Matching an antibody to a mixed-charge surface on NusA

How does a binder cover hydrophobic side chains when charges of both signs lie among them? Burying a leucine is generally favorable, but stripping water from a neighboring aspartate or arginine carries a cost. This is the problem posed by a largely helical site on our target, the probable transcription termination protein NusA of Halococcus morrhuae. All structures and binding outcomes here are computed predictions, not measurements.

The target sequence is: MRVTLSDTALRHIALFEDVTGASAVDCLVDDDRVCFLVATGEMSDAIGPDGTTVEQVEERLDKRVSLVENADTAELFVANALAPAVVHNVTISENASTVAYAEVDRADTGVAIGRDGETIETARRLAERQFDIDDIELA

The binder is an antibody Fv, starting from: VH: EVQLVQSGAEVKKPGSSVKVSCKASGYTFSRYNIGWVRQAPGQGLEWMGYIIPSLGKTRYAQKFQGRVTITADESTTTAYMELSGLTSDDTAVYYCAREYYGSGFDYWGQGTTVTVSS VL: EIVLTQSPDFQSVTPKEKVTITCRASQEIGSYLHWYQQKPDQPPKLLIKYASKSISGVPSRFSGSGSGTDFTLTINGLEAEDAGTYYCQQTYETPYTFGPGTKVDIK

The predicted pose of the binder on its target:
Amino acid sequence: MRVTLSDTALRHIALFEDVTGASAVDCLVDDDRVCFLVATGEMSDAIGPDGTTVEQVEERLDKRVSLVENADTAELFVANALAPAVVHNVTISENASTVAYAEVDRADTGVAIGRDGETIETARRLAERQFDIDDIELA
Amino acid sequence: EVQLVQSGAEVKKPGSSVKVSCKASGYTFSRYNIGWVRQAPGQGLEWMGYIIPSLGKTRYAQKFQGRVTITADESTTTAYMELSGLTSDDTAVYYCAREYYGSGFDYWGQGTTVTVSS
Amino acid sequence: EIVLTQSPDFQSVTPKEKVTITCRASQEIGSYLHWYQQKPDQPPKLLIKYASKSISGVPSRFSGSGSGTDFTLTINGLEAEDAGTYYCQQTYETPYTFGPGTKVDIK
Repeated sequence: MRVTLSDTALRHIALFEDVTGASAVDCLVDDDRVCFLVATGEMSDAIGPDGTTVEQVEERLDKRVSLVENADTAELFVANALAPAVVHNVTISENASTVAYAEVDRADTGVAIGRDGETIETARRLAERQFDIDDIELA
Repeated sequence: EVQLVQSGAEVKKPGSSVKVSCKASGYTFSRYNIGWVRQAPGQGLEWMGYIIPSLGKTRYAQKFQGRVTITADESTTTAYMELSGLTSDDTAVYYCAREYYGSGFDYWGQGTTVTVSS
Repeated sequence: EIVLTQSPDFQSVTPKEKVTITCRASQEIGSYLHWYQQKPDQPPKLLIKYASKSISGVPSRFSGSGSGTDFTLTINGLEAEDAGTYYCQQTYETPYTFGPGTKVDIK
């Protein structure tokens, strides 16, 4: 299912694809950061040797960049969005709302949350946009 | 070969409207945006707005908001720019140009001269 | 709205010499800056995209550099056919804007 992209997101995706050769299927734009949802199997092209390609994107955007690899299932998608945290399992509960419960390795809870909650918030935004998941809870 | 071919020159009276066409060929029309740029005699380039043909989504420069309408017809691969309430300050050459989401205008139409005089 | 300025307004240059044109943005625009050449009675022609990326069919004597707010177009070895007016353009945000232009004449 395709999502609605703002004009700014479309321009950033075009620049991202020109620099990296990888495809992005979604883009979250904030004041000081951008997150690209990278097409499945294309993360290494997007990152480049020792991260040099994604660093070029950061330079050209003058913003911090994070990357999430797309996935065909909600469970894998949520795990990808919390990377590099180790996720042992993801369970989707569909009651009054749709919630993903991610079993994150105890040593990686801080990684899954990220600085100022940026990683978990980004994961929630992408999961809602791509899979209609209302929330992600770390278990 | 990518081509953008514009309609011919026009002479208009103040207060009237002008509609310029831009026929695109040689590429998949829906994949690129069409922008409109004008140039008054002896002056620089002034961006007016663009359209994303596949979405019908437009953006206009504030200066032209309320006076300009940009449209596209995918079946004829033609974009249009209509400017209303013309004054002598609107005398210019009007260009259509193709872009891929902010990557620069890589192909331009030949330009359409619009002269506004009483 | 993002204002672009260019320097110089005008240059008269001997063939084979180096031409340097600067463009300055009123705010950070990353690398969302493009360069165009316009000859009399012709539409503009894209020379450089994203500050420094080359365009197929454009002679290699044209190069671009910079990011953020300060950008430079360089013509390394000016030729007679390069006479014209050069514009920078930003696409960081709408409304897109152009610089005022730099006219380059052959001495």

Binder residues carry the prefix H: for the heavy chain or L: for the light chain, and target residues have no prefix. Numbering is sequential along each chain and follows no antibody scheme. Each round compares a substitution with the reference, the best design up to that point.

In the starting model, the heavy chain meets Asp7, Leu10 and Ala14. The light chain covers Arg11, His12, Leu15 and Asp18 on the same helix, and extends to Arg60 and Leu61 on another helix and Asp62 in the adjoining loop.

In round 1, the predicted effect of H:Y101E on binding is a large reduction. H:Tyr101, in CDR-H3, rests against Leu10, whereas the glutamate variant has no reliably modelled binding position. A likely reason is that a carboxylate makes a poor cover for leucine and is costly to remove from water. The starting design remains the reference.

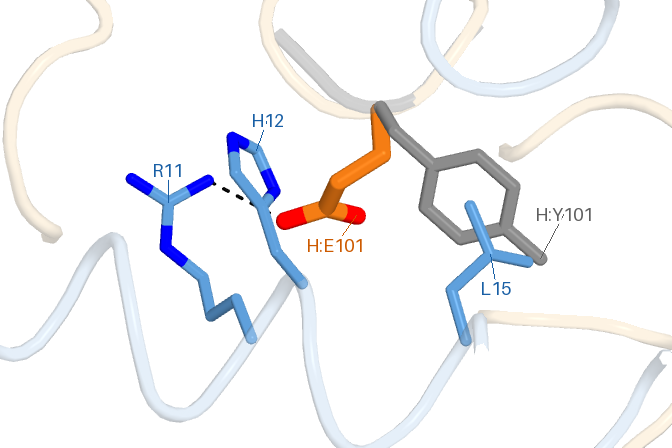
H:Y101E is shown with target Arg11, His12 and Leu15, with the old side chain in gray, the new one in orange and target residues in blue. In every panel, a dashed line is a polar contact in that particular model; a bond that most other predictions lack is treated as absent in the text.

Round 2 tests H:Y101L, probably a much worse binder according to the model. Leucine keeps this position hydrophobic, yet the complex becomes too uncertain to show what replaces the tyrosine's contact with Leu10. Hydrophobicity alone seems insufficient, perhaps because a shorter, branched side chain lacks the reach or shape required. Tyrosine stays.

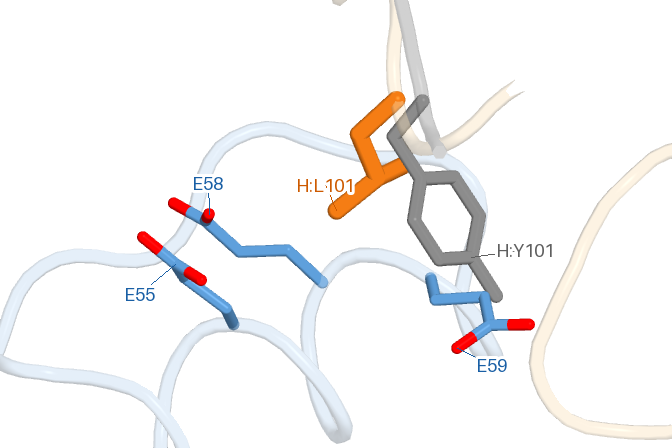
H:Y101L is shown with target Glu55, Glu58 and Glu59.

In round 3, the model indicates that L:S52D probably boosts affinity by a large margin. L:Ser52, in CDR-L2, hydrogen-bonds to Arg60, and aspartate turns that contact into a salt bridge. The neighboring L:Lys53 now also lies near Arg60, positive against positive, but the new pairing apparently outweighs any repulsion. This variant becomes the reference.

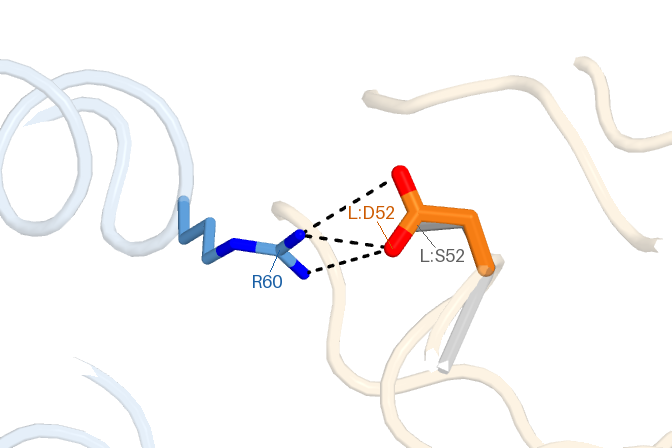
L:S52D is shown with target Arg60.

In round 4, the computed effect of L:T91E is a steep drop in binding. L:Thr91, in CDR-L3, hydrogen-bonds to Arg11 through its backbone, and with glutamate the model cannot place the antibody with confidence. An acid near an arginine sounds attractive, but a backbone contact does not imply room for a longer side chain. The substitution is discarded.

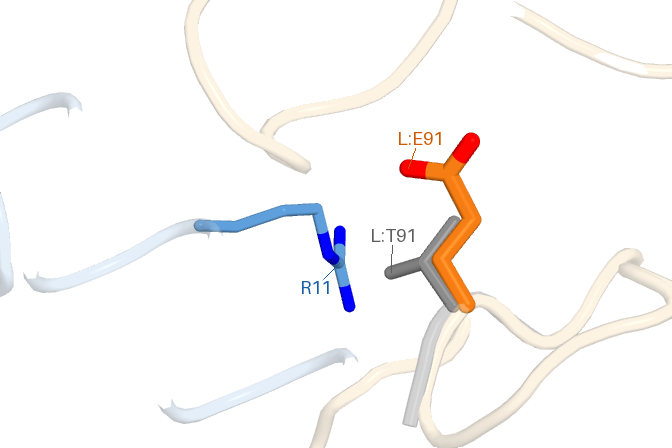
L:T91E is shown with target Arg11.

Round 5 brings L:T91L, which is expected to give a far worse binder. Again there is no dependable structure in which to look for the backbone bond to Arg11. Since a charged and a nonpolar replacement both fare badly, their greater size is a plausible common cause. The reference is unchanged.

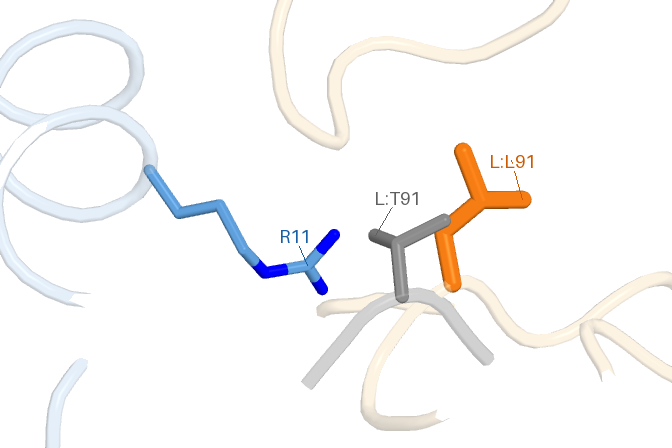
L:T91L is shown with target Arg11.

For round 6, the prediction is that L:Y96F probably lowers affinity sharply. L:Tyr96, in CDR-L3, lies against Arg11. Phenylalanine keeps the ring and lacks only the hydroxyl, yet the binding arrangement becomes uncertain. The hydroxyl may suit these polar surroundings, although the packing contact alone does not explain so large a loss. Tyrosine is retained.

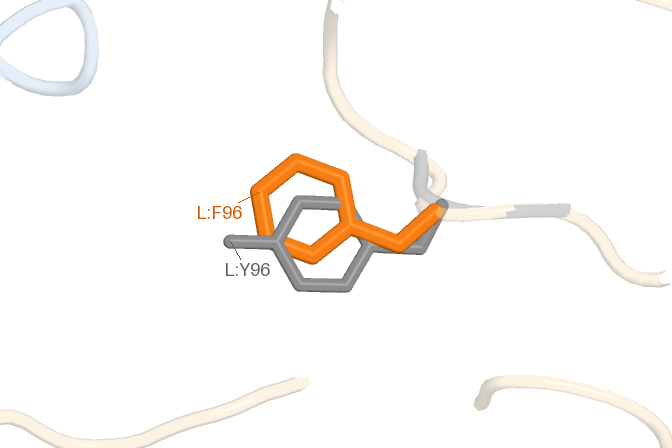
L:Y96F is shown, with no target residue near enough to draw.

In round 7, the predicted effect of L:T91S is a slight improvement. Serine preserves the backbone hydrogen bond to Arg11 while shedding a methyl group. Elsewhere, H:Tyr50 gains a hydrogen bond to Arg11, and H:Lys57 loses its salt bridge with Asp7. The smaller residue may let the groups around Arg11 settle more comfortably, consistent with limited room here. The reference now carries L:S52D/L:T91S.

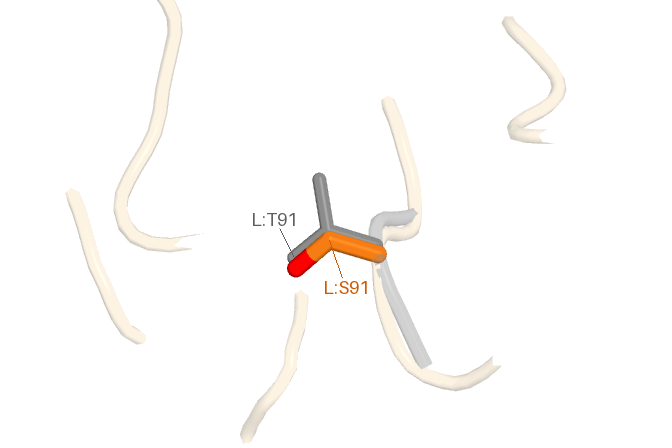
L:T91S is shown, with no target residue near enough to draw.

Round 8 tests L:K49T, probably a much poorer binder in the model's estimate. L:Lys49 is a framework residue, but it forms a salt bridge with Asp18. Threonine has neither its charge nor its length, and the variant yields no trustworthy complex. Losing that bridge is the likely cause, a reminder that an interface can extend beyond the CDRs. Lysine stays.

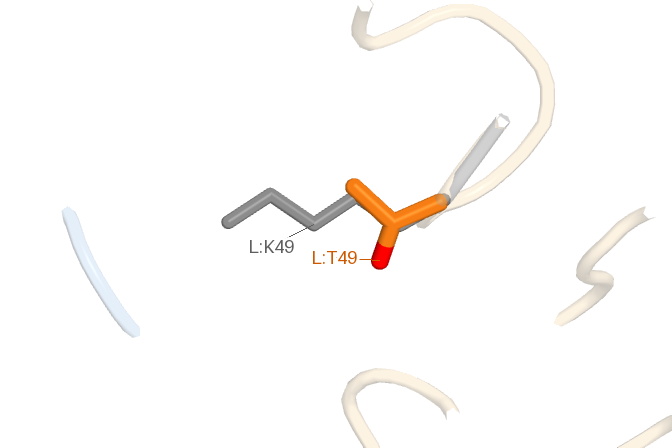
L:K49T is shown, with no target residue near enough to draw.

In round 9, L:E28R probably raises affinity, per the model. L:Glu28, in CDR-L1, sits close to Asp62, negative against negative. Arginine forms a salt bridge with the same aspartate, so reversing the charge plausibly removes a repulsion and adds an attraction at once. The reference becomes L:E28R/L:S52D/L:T91S.

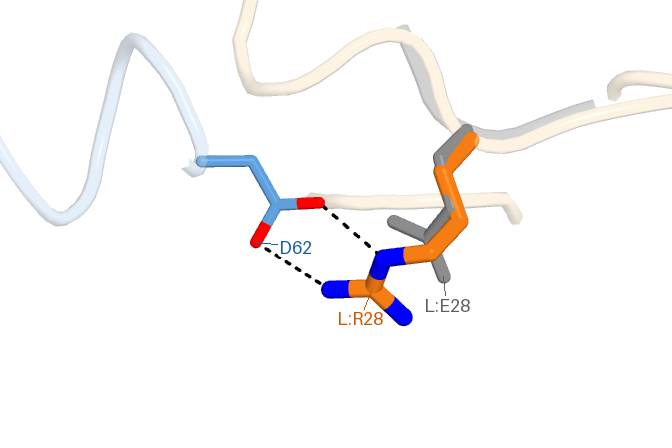
L:E28R is shown with target Asp62.

In round 10, the computed effect of H:L55E on binding is about neutral. H:Leu55, in CDR-H2, only grazes Leu5 and Leu10, and glutamate finds no lasting partner. Nearby, H:Lys57 regains its bridge to Asp7 and hydrogen-bonds to the Leu5 backbone, while H:Tyr50 replaces H:Ile52 against Asp7. These shifts bring no clear net benefit, and the substitution is not carried forward.

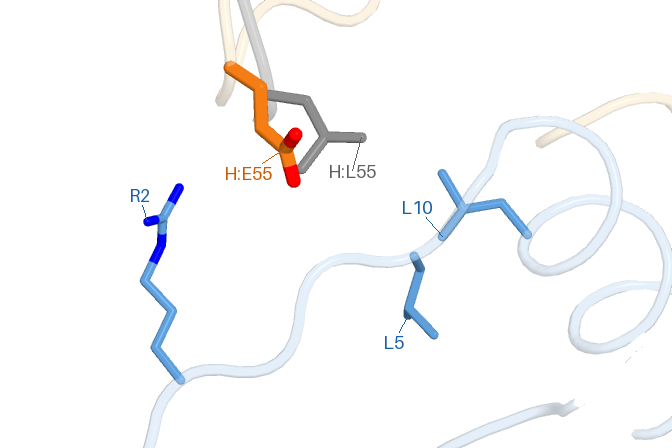
H:L55E is shown with target Arg2, Leu5 and Leu10.

Round 11 brings H:K57T, predicted to be a roughly neutral change. In the reference, this CDR-H2 lysine merely brushes Thr4 and Leu5, and threonine makes no consistent contact. With the Asp7 bridge already absent, there is presumably little to lose. The reference stands.

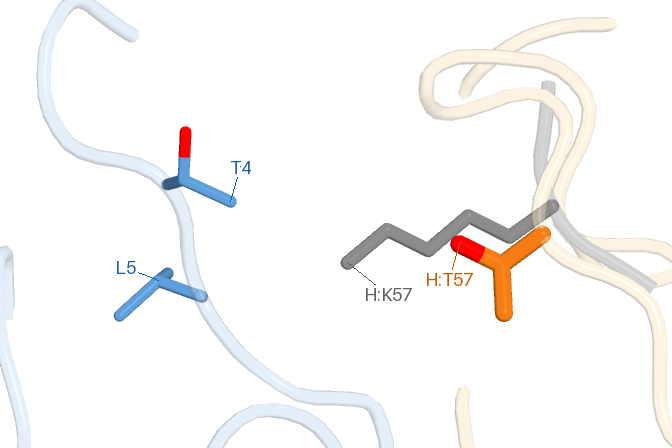
H:K57T is shown with target Thr4 and Leu5.

In round 12, the model suggests that H:Y101M probably leaves affinity about the same. Methionine keeps the tyrosine's contact with Leu10 and also lies against Asp7 and Arg11. Among the shifts elsewhere, H:Lys57 bridges to Asp7, while H:Ile52 loses its packing with Asp7 and L:Tyr96 with Arg11. An aromatic ring thus appears dispensable, at least in this background, and a long, flexible, nonpolar chain may fit where leucine does not. The reference keeps tyrosine.

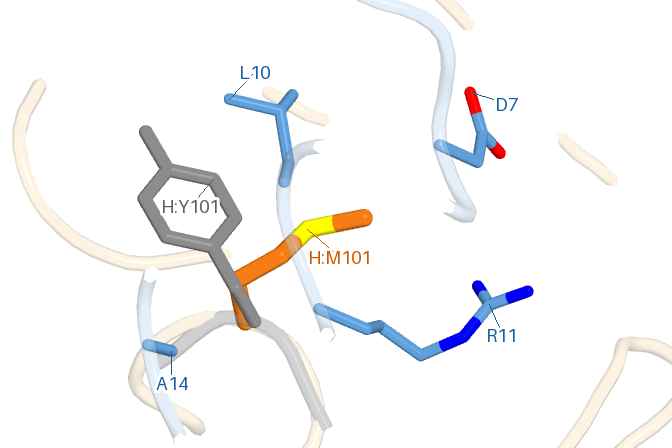
H:Y101M is shown with target Asp7, Leu10, Arg11 and Ala14.

In round 13, the predicted effect of H:K57R is an improvement in binding. Where lysine only skims the target, arginine hydrogen-bonds to the Leu5 backbone and forms a salt bridge with Asp7. L:Tyr32 also gains a hydrogen bond to the His12 backbone, and H:Ile52 loses its packing with Asp7. Lysine makes similar bonds in round 10 without a gain, so the advantage may lie in the broad guanidinium group holding both partners with better geometry. The substitution joins the reference.

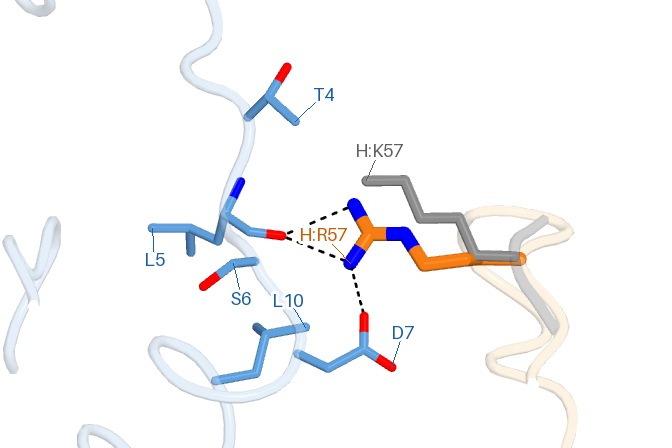
H:K57R is shown with target Thr4, Leu5, Ser6, Asp7 and Leu10.

Round 14 tests L:G30R, modelled as probably a far worse binder. L:Gly30, in CDR-L1, has only glancing contact with Arg60 and Asp62. Arginine presses against Leu61 and hydrogen-bonds to its backbone, but brings a positive charge close to Lys63. The backbone-to-backbone bond between L:Ser31 and Arg60 gives way to a different hydrogen bond, L:Tyr32 loses its bond to the His12 backbone, and L:Tyr96 no longer rests on Arg11. Repulsion and disturbed neighbors plausibly outweigh the new contacts, and glycine stays.

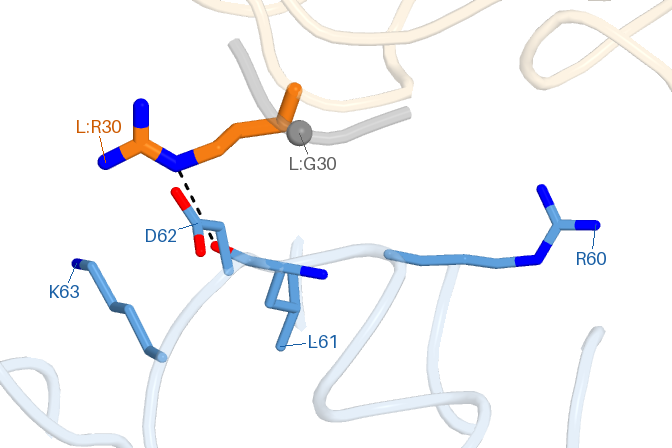
L:G30R is shown with target Arg60, Leu61, Asp62 and Lys63.

The best design of the series is H:K57R/L:E28R/L:S52D/L:T91S. Its interface is modelled with confidence, and it is predicted to bind far better than the start.

Its sequence is: VH: EVQLVQSGAEVKKPGSSVKVSCKASGYTFSRYNIGWVRQAPGQGLEWMGYIIPSLGRTRYAQKFQGRVTITADESTTTAYMELSGLTSDDTAVYYCAREYYGSGFDYWGQGTTVTVSS VL: EIVLTQSPDFQSVTPKEKVTITCRASQRIGSYLHWYQQKPDQPPKLLIKYADKSISGVPSRFSGSGSGTDFTLTINGLEAEDAGTYYCQQSYETPYTFGPGTKVDIK

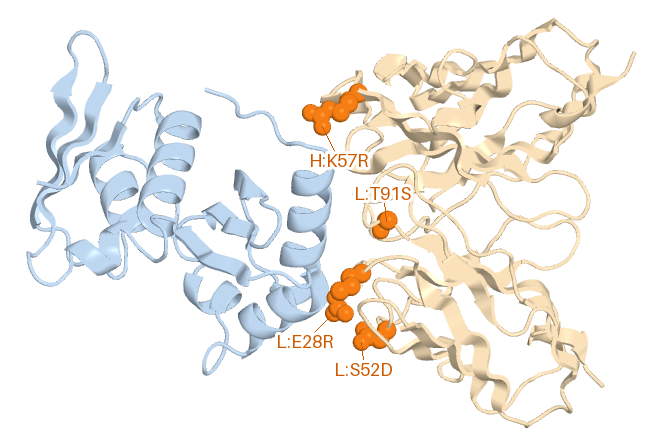
The whole final complex is shown with the target in pale blue, the binder in pale orange and the side chains that differ from the start as orange spheres.

For this target, the predictions favor matching charges locally. That means aspartate at L:52 facing Arg60, arginine at L:28 facing Asp62, lysine at L:49 facing Asp18, and arginine at H:57 facing Asp7. H:Arg59 and L:Lys53 also form salt bridges, to Asp7 and Asp18 respectively, though neither is varied here.

Between these charges, the predictions favor tyrosine or methionine at H:101 over Leu10, tyrosine at L:96 against Arg11, and a small residue at L:91, with serine slightly ahead of threonine. The untested L:Tyr32 and L:Tyr50 cover Leu15 and its neighbors. The changes to avoid are glutamate or leucine at H:101, added bulk at L:91, removal of the L:Tyr96 hydroxyl or the L:Lys49 charge, and a large positive side chain in place of L:Gly30, where it approaches Lys63.